User: How can a small protein grip a site where polar side chains and exposed loops, comfortable in water, surround a few tyrosines and valines? The target is the ABC-type transport auxiliary lipoprotein component domain-containing protein from Vibrionaceae, and the binder has 81 residues.

Target: MKKHLLFMVAAAAFLAGCSSQPDAVNSYLLPTGVQSTTSQIGSNQPLLVIRPVEMAEHLAGTGLVYQVSDTEVVQAQQNLWAESIGKQLTRRINQDLRSKQSQFWTTELTPALSTYNSPRLQVKIDEFNGHYSGMAKISGEWMLVKSDGDLNGVYPFQFQVPLQEEGYDAQVKALSEGINRLTTQIAQRLNVVPTSL

Starting binder: DDERTADLRYEDDGETFYLHARRSDGRLRVFFASPRDPDHPGLILVDGRLTARGRRFFSEHFADRRAARRALARLLRRLDA

Predicted complex (target, then binder):
């Protein structure tokens, strides 16, 4: 009887120490990139329109995504994007490219631009998640479409960034670093394409 | 950077689970992910200490702390092999 009582007391103490309250809902924004000191376009930079980023369907919801096995993902219930991740990525890519290259003035697609024949950047995201291997995974492809509608090129990307700490805050930081690598890759390509794209 | 990794797959109650150990720059990290807990992903051990996630993992899958420590010791022997 004393062993069972001690075990029951230990079990009760262990359970009482788990969680006293439901976790608060956390909302996340991607960190902003390095801001350019130049907020206005140069007099002769051609435009490059950043189209809305396309997210794979399982990534487009409000919960942050974590891959828990080779075939299974979960979407967080209490760790959410504060605004659409597609919109956040479109904004971040535009900001990063303005600071990382000077061949083009990048701008997000707006209704005022819908009638211009400008070259376009399209990014498609296939992975934007934590992974059970302890990595954040960022993958997909991006493409340049010339002003005449012809495809200039399609460039796949796949980045893995180690998760440094527990939880979704560390995942957001690792995902942000993955995007930093992506926008560096894009900027390097933009520096070598003709400005008459 | 010297990096060593090991994994241990095990089954509990019909589900397959993965433990991944990484030692890099003198730091030991052990990863676990569970479909049962979508809001607490990632590291179960950092710098020789169990995280809150790690404590939940071991309480869910092992009868007591000795069993949990034996499983971790097994994983770490694979890491050092």
């Amino acid at each position: 009887m004393k062993k069972h009582l001690l075990f029951m007391v230990a079990a009760a103490a262990f359970l009482a120490g788990c969680s006293s309250q439901p976790d608060a809902v956390n909302s996340y924004l991607l960190p902003t990139g390095v801001q350019s000191t130049t907020s206005q376009i140069g007099s002769n930079q051609p435009l490059l329109v950043i189209r809305p980023v396309e997210m794979a369907e399982h990534l487009a919801g409000t919960g942050l995504v974590y891959q828990v096995s080779d075939t299974e993902v979960v979407q967080a219930q209490q760790n959410l994007w504060a605004e659409s991740i597609g919109k956040q990525l479109t904004r971040r890519i535009n900001q990063d490219l303005r600071s990382k290259q000077s061949q083009f003035w990048t701008t997000e697609l707006t209704p005022a631009l819908s009638t211009y024949n400008s070259p376009r950047l399209q990014v498609k995201i296939d992975e934007f998640n934590g992974h059970y291997s302890g990595m954040a995974k960022i993958s997909g492809e991006w493409m340049l479409v010339k002003s005449d509608g012809d495809l200039n090129g399609v460039y796949p990307f796949q980045f893995q960034v180690p998760l440094q700490e527990e939880g979704y805050d560390a995942q957001v930081k690792a995902l942000s670093e993955g995007i930093n690598r992506l926008t560096t890759q894009i900027a390097q390509r933009l520096n070598v394409v003709p400005t008459s794209l | 950077d010297d990096e060593r990794t090991a994994d241990l797959r095990y089954e509990d109650d019909g589900e397959t689970f993965y433990l991944h150990a990484r030692r890099s720059d003198g730091r030991l990290r052990v990863f676990f992910a569970s479909p049962r807990d979508p809001d607490h992903p990632g590291l179960i051990l950092v710098d020789g200490r169990l995280t809150a996630r790690g404590r939940r993992f071991f309480s869910e899958h092992f009868a007591d702390r000795r069993a949990a420590r034996r499983a971790l010791a097994r994983l770490l022997r694979r890491l050092d092999a």

Reply: It must cover the nonpolar patches while replacing the hydrogen bonds of any water it displaces. All structures and changes in binding described here are predictions, not measurements.

User: What does p.His20Asp do in the binder's second strand?

Reply: It is predicted to be harmful. His20 rests against target Tyr132 and Ser133, whereas the mutant has no reliable placement. A short, charged aspartate probably covers that surface poorly.

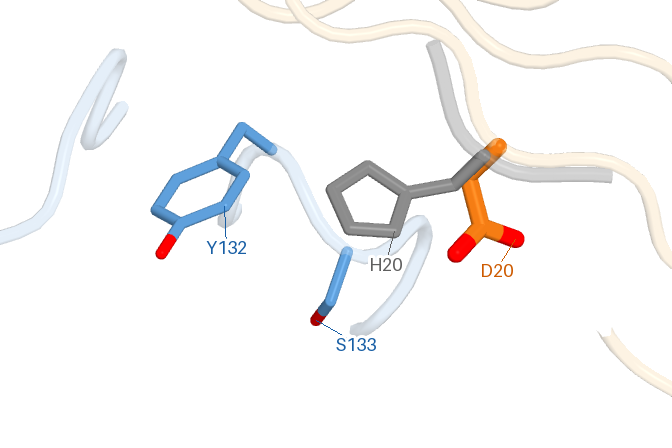
The p.His20Asp mutant overlaid on the earlier pose near Tyr132 and Ser133, with the old side chain gray, the new one orange and target residues blue. Each close-up shows one of several predicted models, with close polar atoms joined by dashes; only those that persist from model to model count as bonds in the text.

User: And p.Arg22Tyr in that strand, with p.His40Tyr in a loop?

Reply: The pair is predicted to be harmful. Binder Arg22 hydrogen-bonds to the backbone of target Ser133, while His40 has no lasting contact. Losing that bond could matter, but the mutant's pose is uncertain and neither substitution is tested alone.

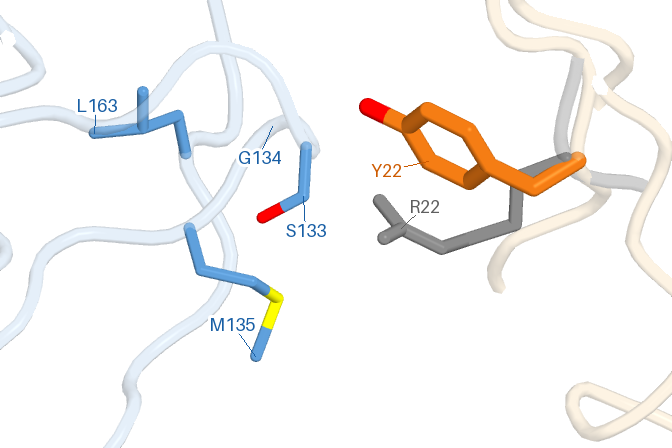
The p.Arg22Tyr substitution overlaid on the earlier pose near target Ser133, Gly134 and Met135.

User: What about p.Pro41Gln in the same loop?

Reply: The prediction is that it is very harmful, leaving no dependable pose. Binder Pro41 nestles against target Tyr66 and Tyr168 and makes a backbone hydrogen bond with Gly167. Flexible, polar glutamine probably suits those aromatic neighbors badly.

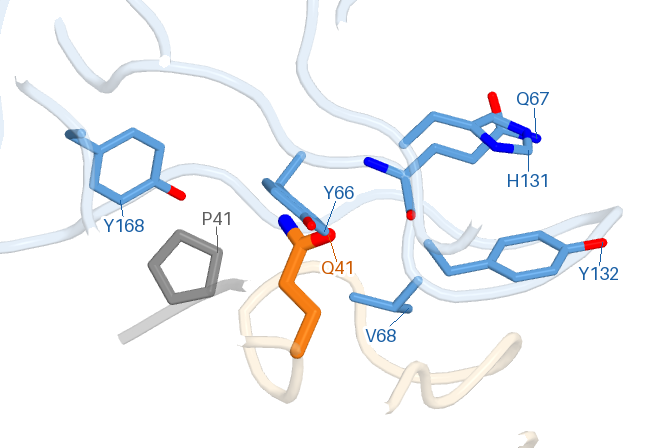
The p.Pro41Gln substitution overlaid on the earlier pose near target Tyr66 and Tyr168.

User: Suppose the loop takes p.Pro41Val and p.Leu43Pro.

Reply: Together they are predicted to be helpful, giving the best design so far. Val41 keeps proline's contacts and also presses against target Gly167. Pro43 touches target Glu165 and Glu166, where leucine reached only Glu165. The binder shifts, and its Ala33 leaves target Tyr66. Moving the proline may shape the loop better, though the credit cannot be divided.

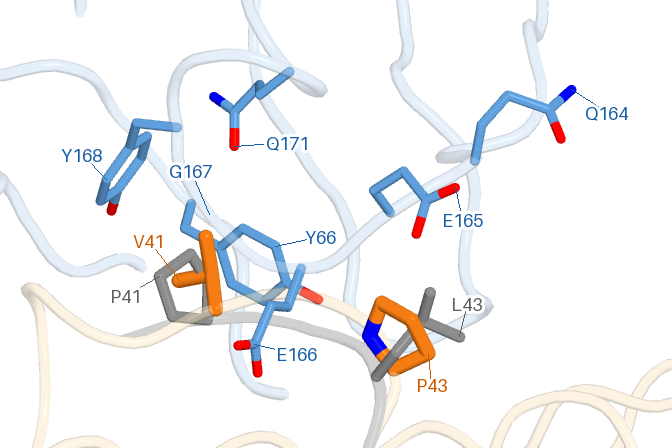
The p.Pro41Val and p.Leu43Pro substitutions with target Tyr66, Glu165, Glu166, Gly167 and Tyr168.

User: On that design, what of p.Asp39Met in the loop and p.Arg53Tyr in the first helix?

Reply: This mutant is predicted to be very harmful and cannot be placed with confidence. Binder Asp39 lies against target Ala76, Gln77 and Gln78, hydrogen-bonding to the backbone of Gln77, Gln78 and Asn79 and to Asn79's side chain. Methionine cannot reproduce that network, a plausible cause. However, binder Arg53, whose backbone bonds to target Glu166, changes too.

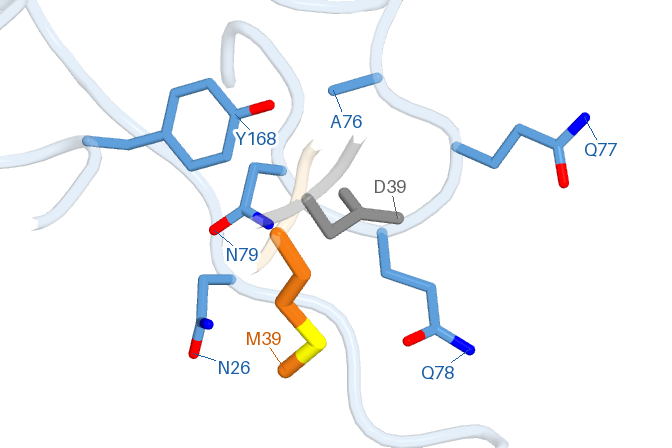
The p.Asp39Met substitution with target Ala76, Gln77, Gln78 and Asn79.

User: How does p.Pro43Arg fare?

Reply: It too is predicted to be very harmful, with no trustworthy pose. Arginine might seem a natural partner for target Glu165 and Glu166, but proline's fit against them, or its stiffening of the loop, apparently matters more than opposite charge.

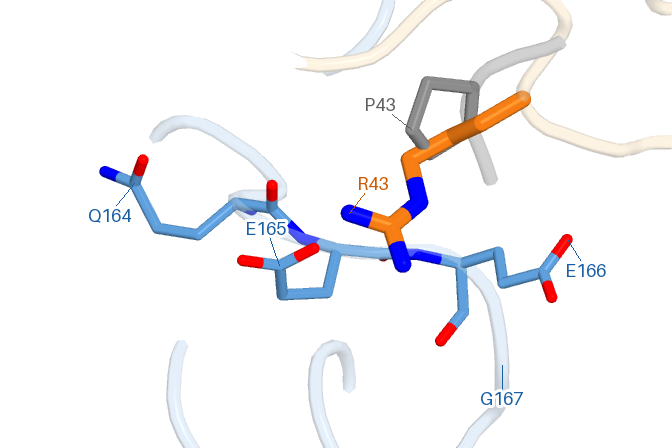
The p.Pro43Arg substitution overlaid on the earlier pose near target Glu165 and Glu166.

User: And p.His20Leu with the loop substitution p.Gly42Ser?

Reply: Predictions mark this pair as very harmful, and its placement is unresolved. Binder His20 touches target Ser133 and bonds to its backbone, while Gly42 only grazes target Tyr66 and Glu165 through Gly167. Leucine lacks a flat ring, and serine may crowd or strain the loop; either could be responsible.

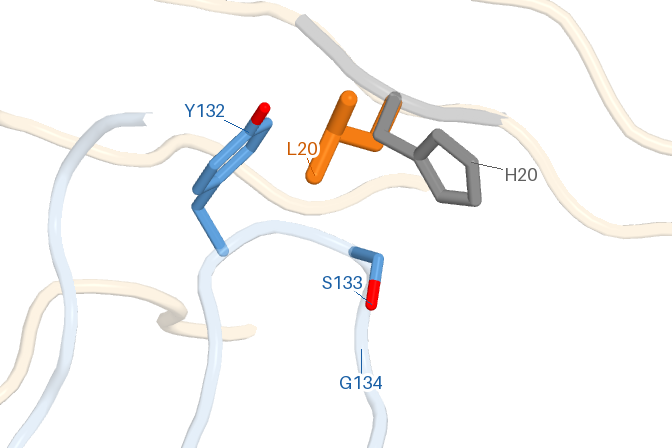
The p.His20Leu substitution overlaid on the earlier pose near target Tyr132, Ser133 and Gly134.

User: What happens with p.Val41Ile?

Reply: It is predicted to be harmless, with no clear gain, so valine stays. Isoleucine keeps valine's contacts and reaches target Gln171. Other contacts come and go, including a lost hydrogen bond from binder Arg29 to target Gln164. Either branched hydrophobic residue seems to fit.

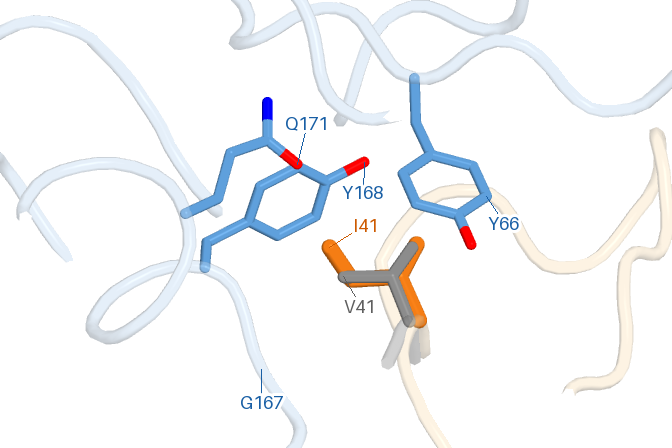
The p.Val41Ile substitution with target Tyr66, Gly167, Tyr168 and Gln171.

User: What about p.Tyr18His in the second strand, with p.Val41Pro?

Reply: The combination is predicted to be harmful, and its pose is doubtful. Binder Tyr18 has no persistent contact in this design, whereas Val41 sits against target Tyr66, Gly167 and Tyr168. Proline works at 41 in the starting binder, but may constrain a loop that now contains Pro43. The histidine could also contribute.

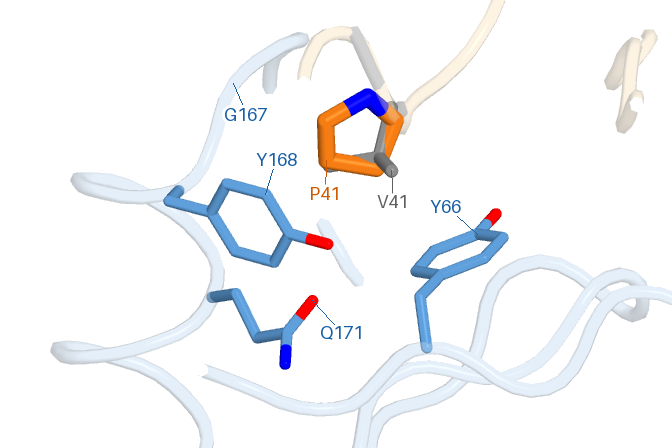
The p.Val41Pro substitution with target Tyr66, Gly167 and Tyr168.

User: And p.Arg53Leu in the helix?

Reply: This substitution is predicted to be helpful and joins the best design so far. Arginine offered target Glu166 a backbone hydrogen bond; leucine lies against that residue, perhaps covering its nonpolar stem. The pose shifts, bringing binder Tyr18 against target Ser69 and breaking binder Arg29's bond to target Gln164.

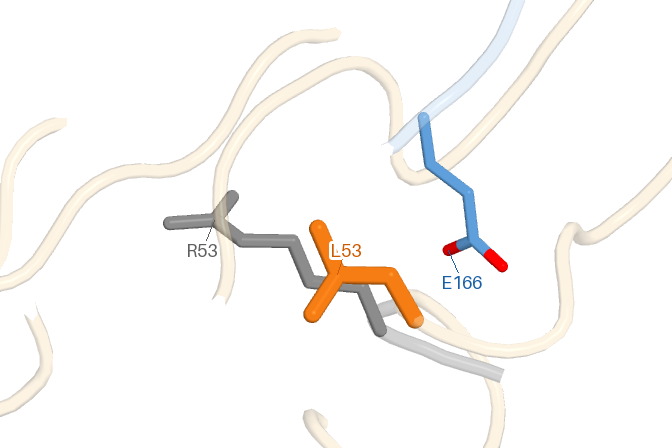
The p.Arg53Leu substitution beside target Glu166.

User: What does p.Tyr18His do alongside p.His20Phe?

Reply: The pair is predicted to be helpful, and both carry forward. His18 gives up tyrosine's contact with target Val68 and hydrogen bond to Glu72, keeps Ser69 and gains Tyr132. Phe20 stays against target Tyr132 and Ser133 without histidine's bond to the Ser133 backbone. Binder Arg22 also gains target Met135, and binder Ala33 gains Tyr132. Better enclosure of Tyr132 may outweigh the lost bonds, though neither substitution is isolated.

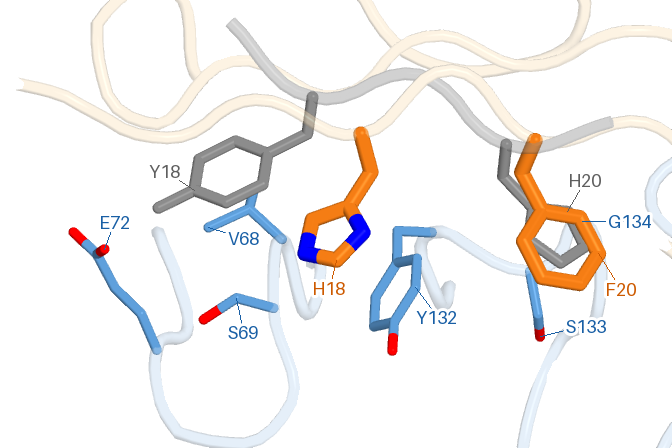
The p.Tyr18His and p.His20Phe substitutions with target Val68, Ser69, Glu72, Tyr132 and Ser133.

User: How about p.Asp39Pro in the loop?

Reply: On its own, it is predicted to be very harmful, and no convincing pose emerges. Proline has no carboxylate to accept hydrogen bonds from target Gln77 through Asn79, and neither does methionine, which supports aspartate's role as an anchor.

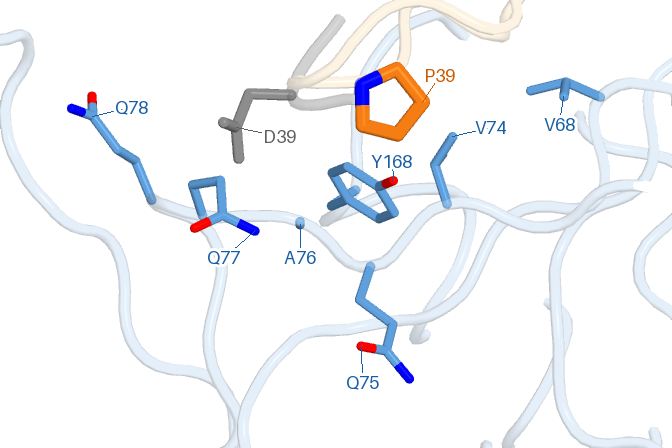
The p.Asp39Pro substitution overlaid on the earlier pose near target Ala76, Gln77 and Gln78.

User: And p.Phe31Thr in the third strand?

Reply: The predicted effect is harmful. Threonine keeps phenylalanine's contact with target Gly134 and adds a hydrogen bond to the Tyr132 backbone. Binder Pro43 gains target Leu163, but His18 loses target Ser69 and Val41 loses its packing against Gly167. A broad ring probably covers the exposed glycine better.

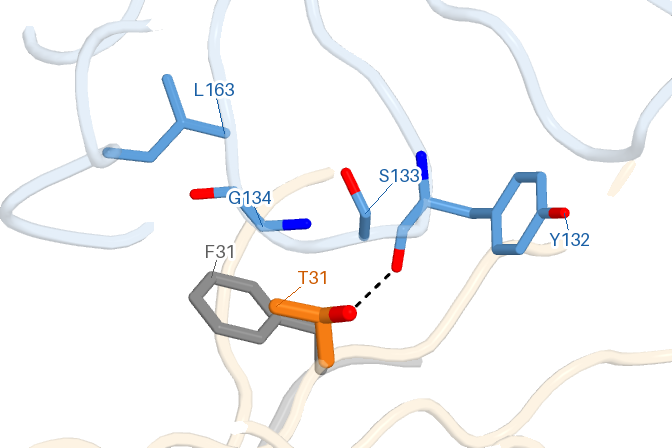
The p.Phe31Thr substitution with target Tyr132, Ser133 and Gly134.

User: What of p.Phe20Trp with p.Ala33Lys, in the second and third strands?

Reply: Together they are predicted to be very harmful. Trp20 keeps target Tyr132 but loses Ser133. Lys33 keeps target Val68 and trades alanine's Tyr132 contact for Ser69. Binder His18 loses both Ser69 and Tyr132. The extra bulk may disrupt the fit, though either substitution could dominate.

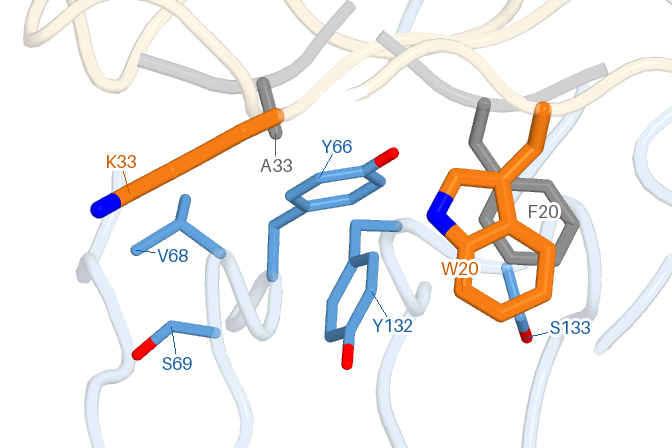
The p.Phe20Trp and p.Ala33Lys substitutions with target Val68, Ser69, Tyr132 and Ser133.

User: And p.Asp37Tyr in the loop?

Reply: It is predicted to be helpful and is kept. Neither residue touches the target consistently, so direct contacts do not explain the gain. Elsewhere, binder His18 leaves target Ser69 and hydrogen-bonds to the Val68 backbone.

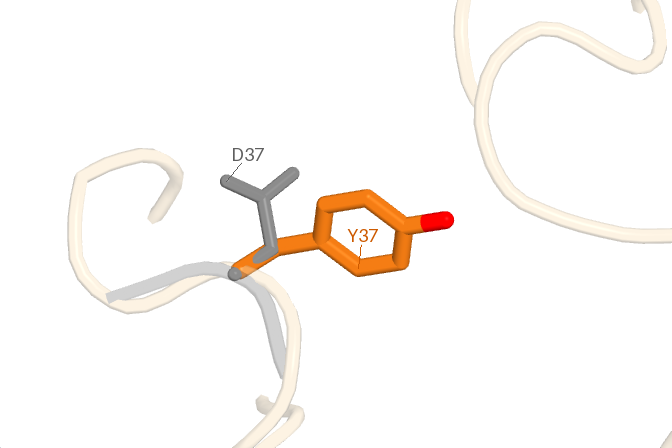
The p.Asp37Tyr substitution, with no target residue close enough to be drawn.

User: Which design comes out best overall?

Reply: The one carrying p.Tyr18His, p.His20Phe, p.Asp37Tyr, p.Pro41Val, p.Leu43Pro and p.Arg53Leu. Its interface is modelled with confidence, and it is predicted to bind far better than the starting design.

Final binder: DDERTADLRYEDDGETFHLFARRSDGRLRVFFASPRYPDHVGPILVDGRLTALGRRFFSEHFADRRAARRALARLLRRLDA

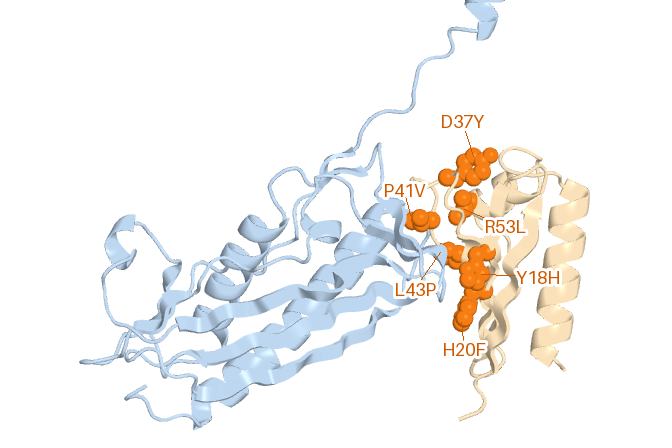
The whole final complex, with the target pale blue, the binder pale orange and side chains that differ from the start as orange spheres.

User: What does this target want from a binder?

Reply: In the binder's loop, the predictions favor Asp39 bonding to target Gln77 through Asn79, valine or isoleucine at 41 against target Tyr66 and Tyr168, and Pro43 beside target Glu165 and Glu166. Leucine at 53 also suits Glu166, and tyrosine is favored at 37 for unclear reasons.

On the binder's strands, they favor His18 paired with Phe20 around target Tyr132, and Phe31 over target Gly134. Arg22, bonded to the target Ser133 backbone, and small Ala33 seem worth keeping, though each is changed only in a pair.

They disfavor replacing Asp39, putting aspartate at 20 or glutamine at 41, shrinking Phe31, enlarging 20 and 33 together, and swapping Pro43 for arginine simply because target glutamates lie nearby.